Mutating a minibinder against an Rrf2 family transcriptional regulator

The target was a bacterial Rrf2 family transcriptional regulator.

Target sequence: MRGSVIKRDTDYALWSLAYMADFPKGQVFGLGSLGRKRQVSTLFLRKIFQKLAKKKIVISHRGRYGGFSLAHLAKDVSIRSIVEAVQGPIVFNRCLTGKYQCPKERTCVLKKCFAKMQSSFVNQLSQFTLASLQGERVA

Starting binder sequence: SFDEELFRELLENMSKEQLEEMREMFRLIMLLAKRAGSDILSPEFREMYRFFERYFRENFGDDDDDG

This is the structural model for those sequences.
Amino acid sequence: MRGSVIKRDTDYALWSLAYMADFPKGQVFGLGSLGRKRQVSTLFLRKIFQKLAKKKIVISHRGRYGGFSLAHLAKDVSIRSIVEAVQGPIVFNRCLTGKYQCPKERTCVLKKCFAKMQSSFVNQLSQFTLASLQGERVA
Amino acid sequence: SFDEELFRELLENMSKEQLEEMREMFRLIMLLAKRAGSDILSPEFREMYRFFERYFRENFGDDDDDG
């Protein structure tokens, strides 16, 4: 079974950042080395890391030893911020069946349920940090 | 508490693409919980996830419904 294209970008972002988080803050990683570890092209990772840099989750470094470093400690980087940096706001904000405008009376209950569900996802994702992915947890 | 009937109605009004996006978000949260300790998840969220996975499987069938 294949994941969706949207989730693929986010999955690679999370994995790459979790890997970087196992090293001291400030360590610079080239996209070539990250690409080899995940078996993915540097072009693909560059697109993702440019989004992460725009949201100040990583710092871009130019020059011979250039690449990217984490901008914050792993415990201070929420998973929510990573997801939103790569794929945009966590809002299932298209109206049901693709309409923006809904009748006020009948669809208001569904819209409120949708908003509650969305809040539940946001709240859960906000409770996890990049440090959560570092865990070598044994259940 | 989790309202299955209202949630079912919500899911029935979503496109397959929206349902797939929701499925991937659920799976991300479950992966995070597995790594960080599953007791972080609320019981209501777990029930929502179980219901959603059943709904998705019953309506789209992961094994044979790749169009």

All structures and mutation effects were inferred from computer predictions rather than measured.

The first mutant made three changes to the starting binder, the initial parent sequence: L10I, F26R and A36R. Binder L10 had touched target C113, F114 and M117, while F26 and A36 met target F121 and F128, respectively. The predicted outcome was a loss of affinity, and the mutant was dropped. It could not be placed reliably on the target. Two arginines at hydrophobic contacts may have been costly, but no mutation was isolated.

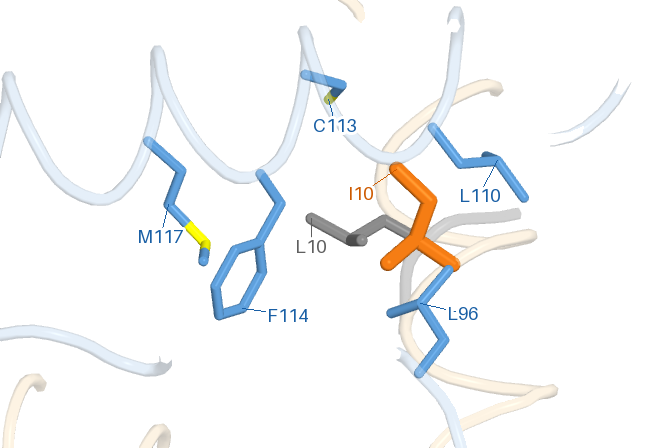
L10I overlaid on the parent pose near target C113, F114 and M117, with the old side chain gray, the new one orange and target residues blue. Each close-up shows one of several predicted models, with close polar atoms joined by dashes; the discussion ignores those that don't recur across predictions.

The next mutant paired L10A with E21Y. L10 lay against target C113, F114 and M117, and E21 had no stable partner. This binder was predicted to be far tighter than the parent sequence and replaced it. A10 kept only target F114, while Y21 and neighboring M22 reached target F92. Relieved crowding, new aromatic packing or both could have contributed.

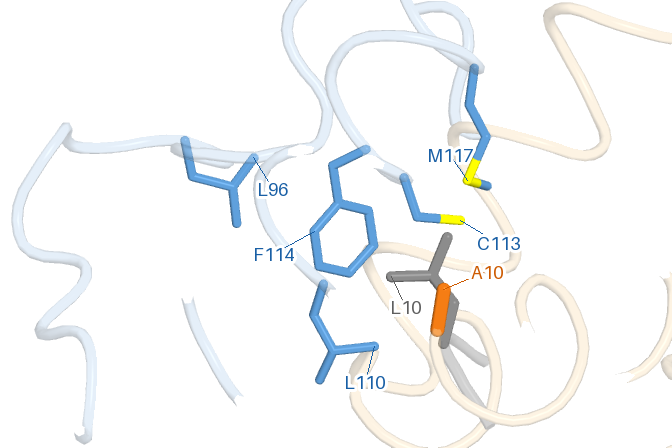
L10A beside target C113, F114 and M117.

M25L and L31R followed in the second helix. M25 had touched target V83 and F121, whereas L31 lacked a consistent contact. With these mutations, predicted binding appeared enhanced, and both were kept. L25 met target F92 and F121, and R31 grazed target D11. Branched leucine may have fitted the two rings better, although its effect was not separated from the arginine's.

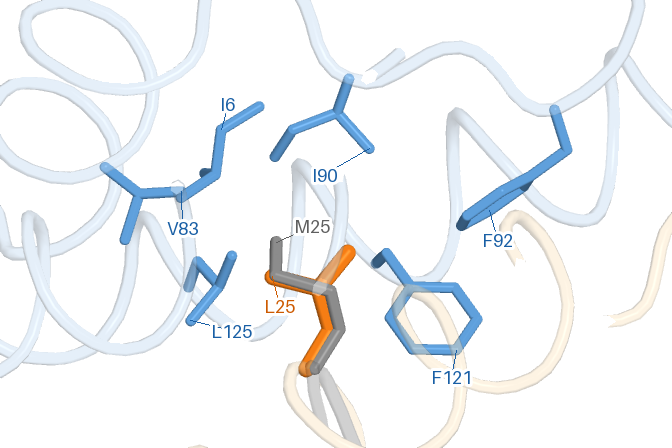
M25L among target V83, F92 and F121.

F45M changed a third-helix residue resting on target S120, F121 and Q124. The model indicated improved binding, and the mutation was carried forward. M45 kept those partners, the backbones of binder I40 and S42 gained hydrogen bonds to target Q124, and M48 reached target M117. Flexible methionine probably let the adjacent loop settle better than a rigid ring had.

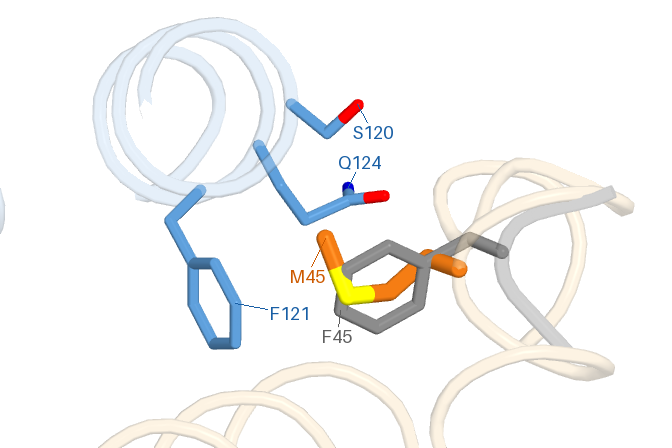
F45M against target S120, F121 and Q124.

I40S altered that loop, where isoleucine touched target Q127 and F128 and its backbone bonded to target Q124. The prediction was essentially no change in affinity, so the parent sequence stayed. Serine lost only the target Q127 contact, suggesting that side-chain bulk mattered little here.

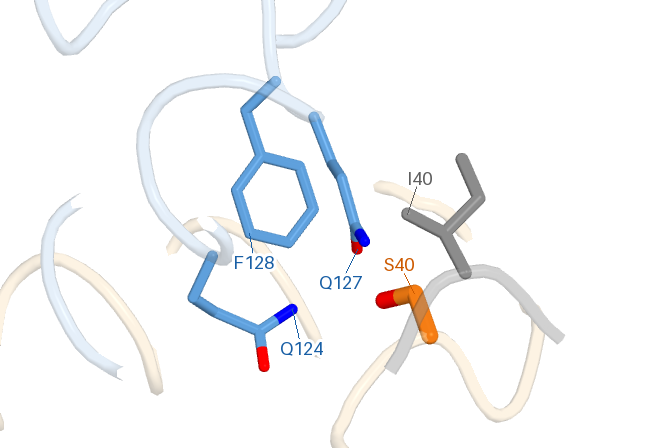
I40S near target Q124, Q127 and F128.

L32F enlarged a side chain nestled against target I79, F128 and L133. The mutant was predicted to bind more loosely than the parent sequence and was set aside. The ring added target S132, but binder A36 lost target F128 and M45 lost target Q124. The extra bulk may have disturbed the surrounding fit.

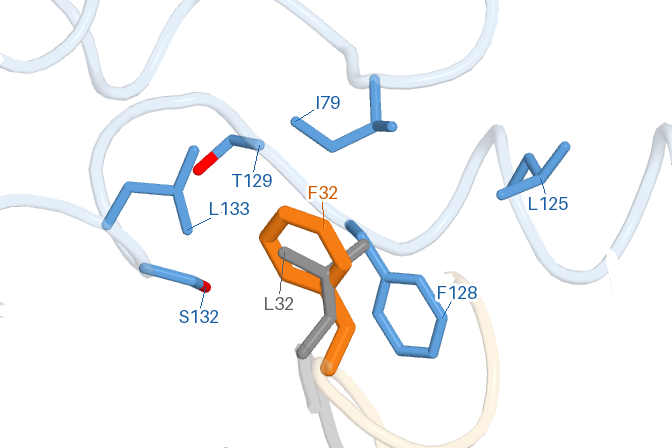
L32F among target I79, F128, S132 and L133.

E24R and E44R reversed two charges. E24 had lain against target K7, and E44 had formed a salt bridge with target K116. In their presence, modelled binding appeared greatly diminished, and neither was kept. R24 stayed beside target K7, R44 had no lasting partner, and the binder shifted, with M14 and Y21 leaving target F92. Placing positive charges near two lysines was a plausible cause.

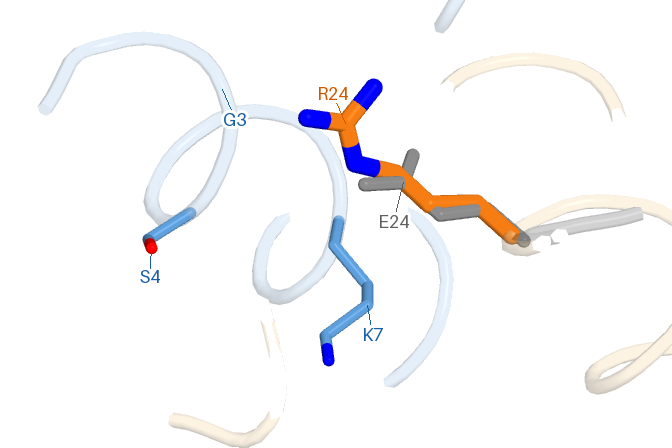
E24R near target S4 and K7, with the parent binder overlaid on the new pose.

L6E, N13H and M48L came together. L6 had contacted target V109 and C113, N13 had brushed target L110 and F114, and M48 had met target M117 and F121. The model reported roughly unaltered binding, leaving the parent sequence in place. E6 retained target V109, H13 rested on target L110, and L48 only skimmed target S120. New packing by binder F7 and L11 may have offset the losses.

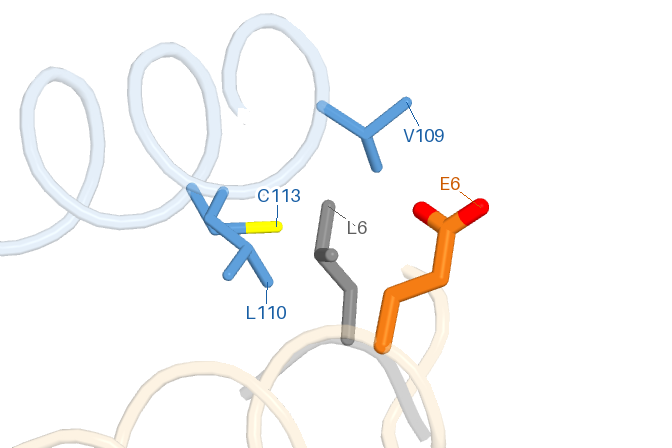
L6E beside target V109, L110 and C113.

I40T returned to the loop residue contacting target Q124, Q127 and F128. No appreciable change in affinity was predicted, and the mutation was not adopted. Like serine, threonine kept the backbone bond to target Q124 and the contact with target F128, again suggesting a tolerant position.

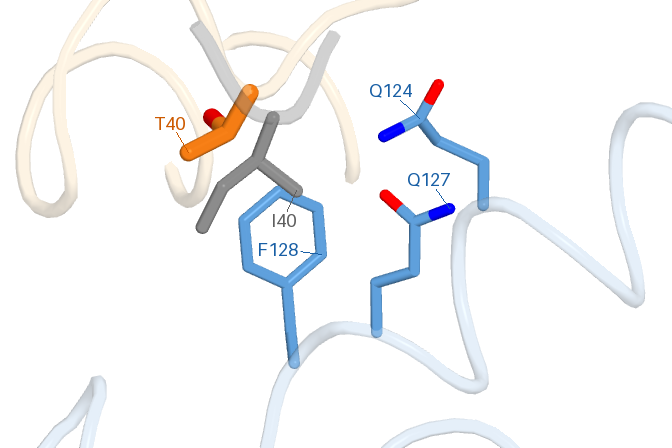
I40T near target Q124, Q127 and F128.

N13H was then paired with I29V. N13 had lightly touched target L110 and F114, while I29 sat against target F121, Q124 and L125. Predicted binding was on par with the parent sequence, which was retained. H13 met target L110, and V29 held all three of isoleucine's partners, probably because valine preserved the branched hydrophobic shape.

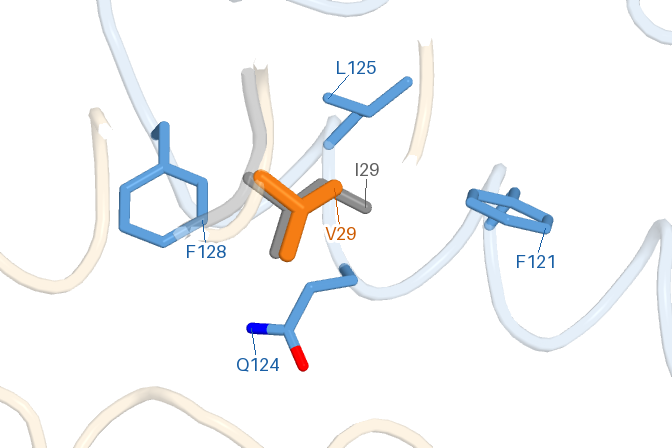
I29V against target F121, Q124 and L125.

Another mutant combined M22V, A36E and I40S. M22 had touched target F92, M117 and F121, A36 target F128, and I40 target Q124, Q127 and F128. With all three present, computed binding appeared enhanced, and this became the parent sequence. V22 kept both aromatic partners, S40 behaved as before, and E36 added a hydrogen bond to target S132. Binder F7 and L11 also gained contacts. Since I40S alone had been neutral, the benefit probably involved one or both of the other mutations.

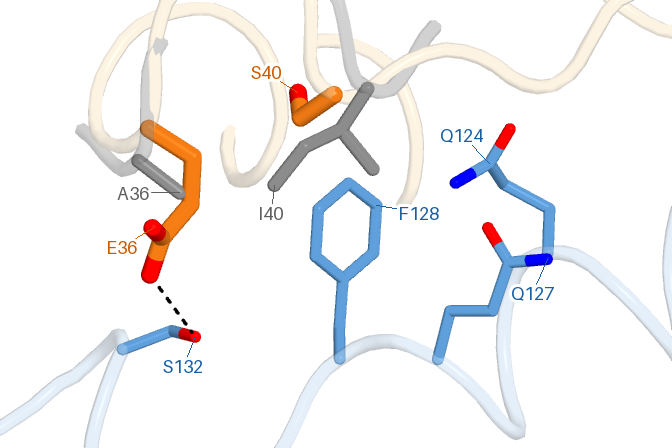
I40S and A36E near target Q124, F128 and S132.

E9G and L41I were tested next. E9 had formed a salt bridge with target R106 and leaned on target L110, while L41 grazed target Q124. The model indicated impaired binding, and the pair was discarded. I41 packed against target Q124 and F128, but G9 lost the salt bridge. That loss, along with glycine's tendency to destabilize helices, may have outweighed the added packing.

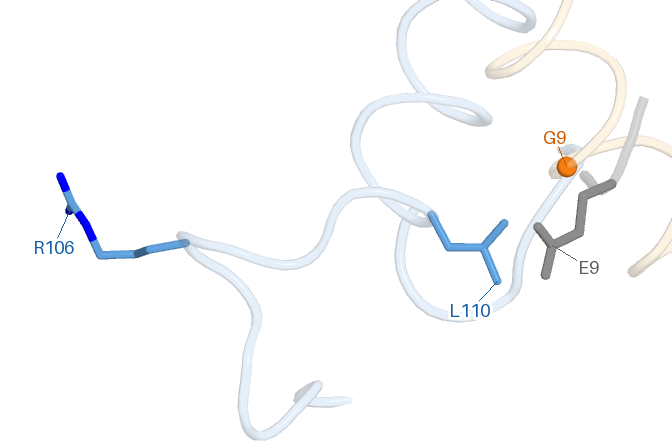
E9G beside target R106 and L110.

E20D and M45A shortened two side chains. E20 had no regular partner, whereas M45 lay on target S120 and F121. A loss of affinity was predicted, so neither was retained. D20 remained unengaged, A45 scarcely reached target S120, and binder S42 lost its hydrogen bonds to target Q124. Position 45 seemed to suit a side chain longer than alanine but more adaptable than phenylalanine.

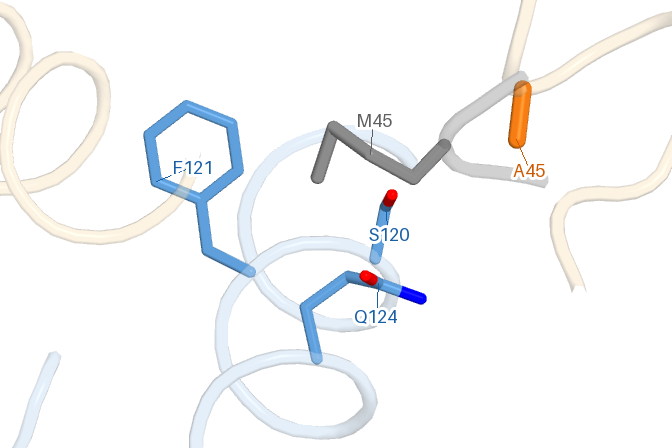
M45A near target S120, F121 and Q124.

I29S was combined with S40V. I29 had contacted target F121, Q124 and L125, and S40 target Q124 and F128. This binder was predicted to be far looser than the parent sequence and was rejected. S29 kept only target F121, V40 made glancing contacts, and the loop's hydrogen bonds to target Q124 disappeared. Given the earlier tolerance at position 40, a small polar residue at 29 was the likelier cause, though both could have contributed.

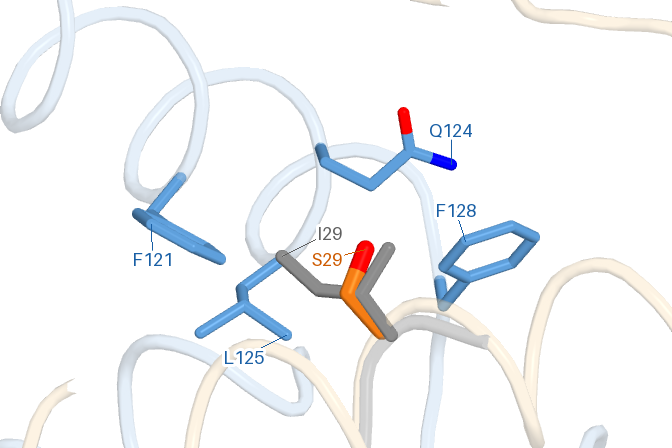
I29S against target F121, Q124 and L125.

R23Q, L25M and A33S all fell in the second helix. R23 had no persistent contact, L25 touched target I90, F92 and F121, and A33 brushed target F128. In their presence, predicted binding appeared sharply diminished, and the parent sequence stood. Contacts at 23 and 33 were unchanged, but M25 traded target I90 and F92 for V83. This fitted the earlier suggestion that leucine suited the site better than methionine.

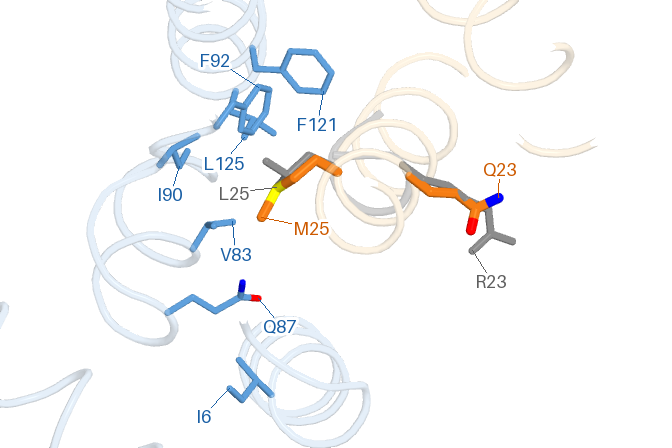
L25M and R23Q with target V83, I90, F92 and F121.

E9K and M14L followed. E9 had engaged target R106 and L110, and M14 target F92 and F114. The model returned essentially unaltered binding, and neither mutation was taken up. K9 lost the salt bridge and L14 lost target F92, while binder A10 gained target C113. The contacts did not readily explain the tie, which suggested that the salt bridge was dispensable.

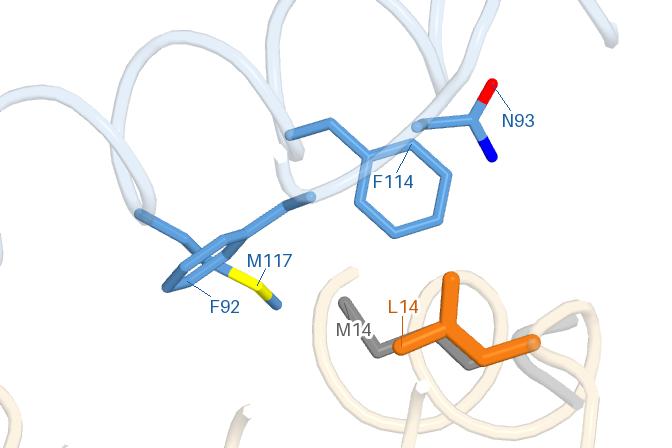
M14L near target F92, F114 and M117.

E20N and L41A changed two peripheral residues: E20 had no stable contact, and L41 just reached target Q124. The predicted result was reduced affinity, and the mutant was dropped. N20 grazed target G3, A41 lost contact, and binder S40 and S42 lost their backbone bonds to target Q124. Leucine may have supported the loop's shape despite touching the target so little.

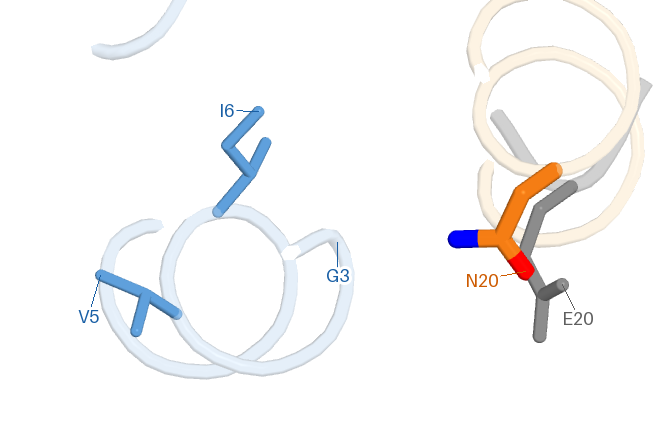
E20N near target G3, V5 and I6.

A10G and E36D each removed one carbon. A10 had rested on target F114, while E36 touched target F128 and hydrogen-bonded to target S132. The binder was computed to be looser than the parent sequence, which stayed. D36 preserved glutamate's contacts, but G10 only brushed target C113 and F114, and binder F7 and L11 lost packing. Glycine may again have unsettled the first helix.

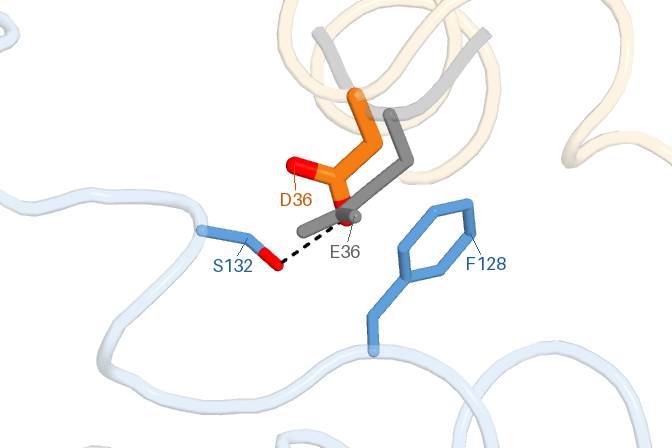
E36D beside target F128 and S132.

L6V, E17K and L25A were made together. L6 had touched target C113, E17 had no steady partner, and L25 met target I90, F92 and F121. With these mutations, modelled binding appeared greatly diminished, and none was kept. V6 added target V109 and K17 stayed unengaged, but A25 retained only target F121, and binder Q18 lost its hold on target V91 and F92. A gap left by removing leucine was the likeliest explanation.

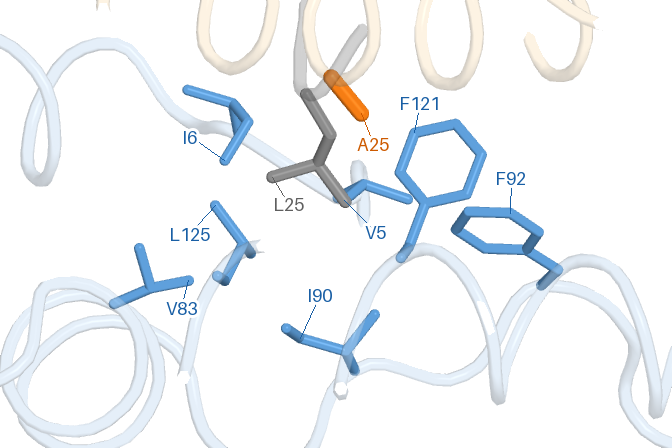
L25A among target I90, F92 and F121.

The best design overall carried L10A, E21Y, M22V, M25L, L31R, A36E, I40S and F45M. It had a confidently modelled interface and was predicted to bind far better than the starting binder.

Final binder sequence: SFDEELFREALENMSKEQLEYVRELFRLIMRLAKREGSDSLSPEMREMYRFFERYFRENFGDDDDDG

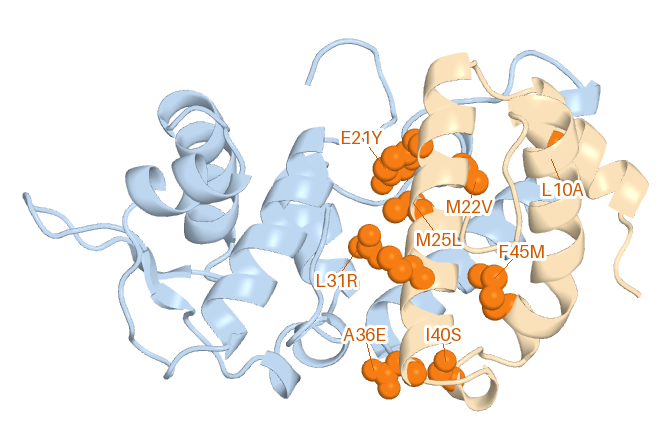
The final complex, with the target pale blue, the binder pale orange and the mutated side chains as orange spheres.

Against this target, the predictions favored a row of medium-sized, branched hydrophobic residues along the binder's second helix. These were leucine at 25 against target I90, F92 and F121, isoleucine or valine at 29 against target F121 and L125, and leucine at 32 against target I79, F128 and L133. Methionine was favored at 45, beside a loop that hydrogen-bonded to target Q124. That loop accepted isoleucine, serine or threonine at 40 and fared best with leucine at 41. Alanine at 10, tyrosine at 21, valine at 22, arginine at 31 and glutamate at 36 belonged to favored combinations, though none was tested alone.

The predictions disfavored phenylalanine at 32. With less certainty about individual causes, they also argued against methionine or alanine at 25, serine at 29, alanine at 45, glycine in the first helix, and arginines facing target F121 and F128 or target K7 and K116.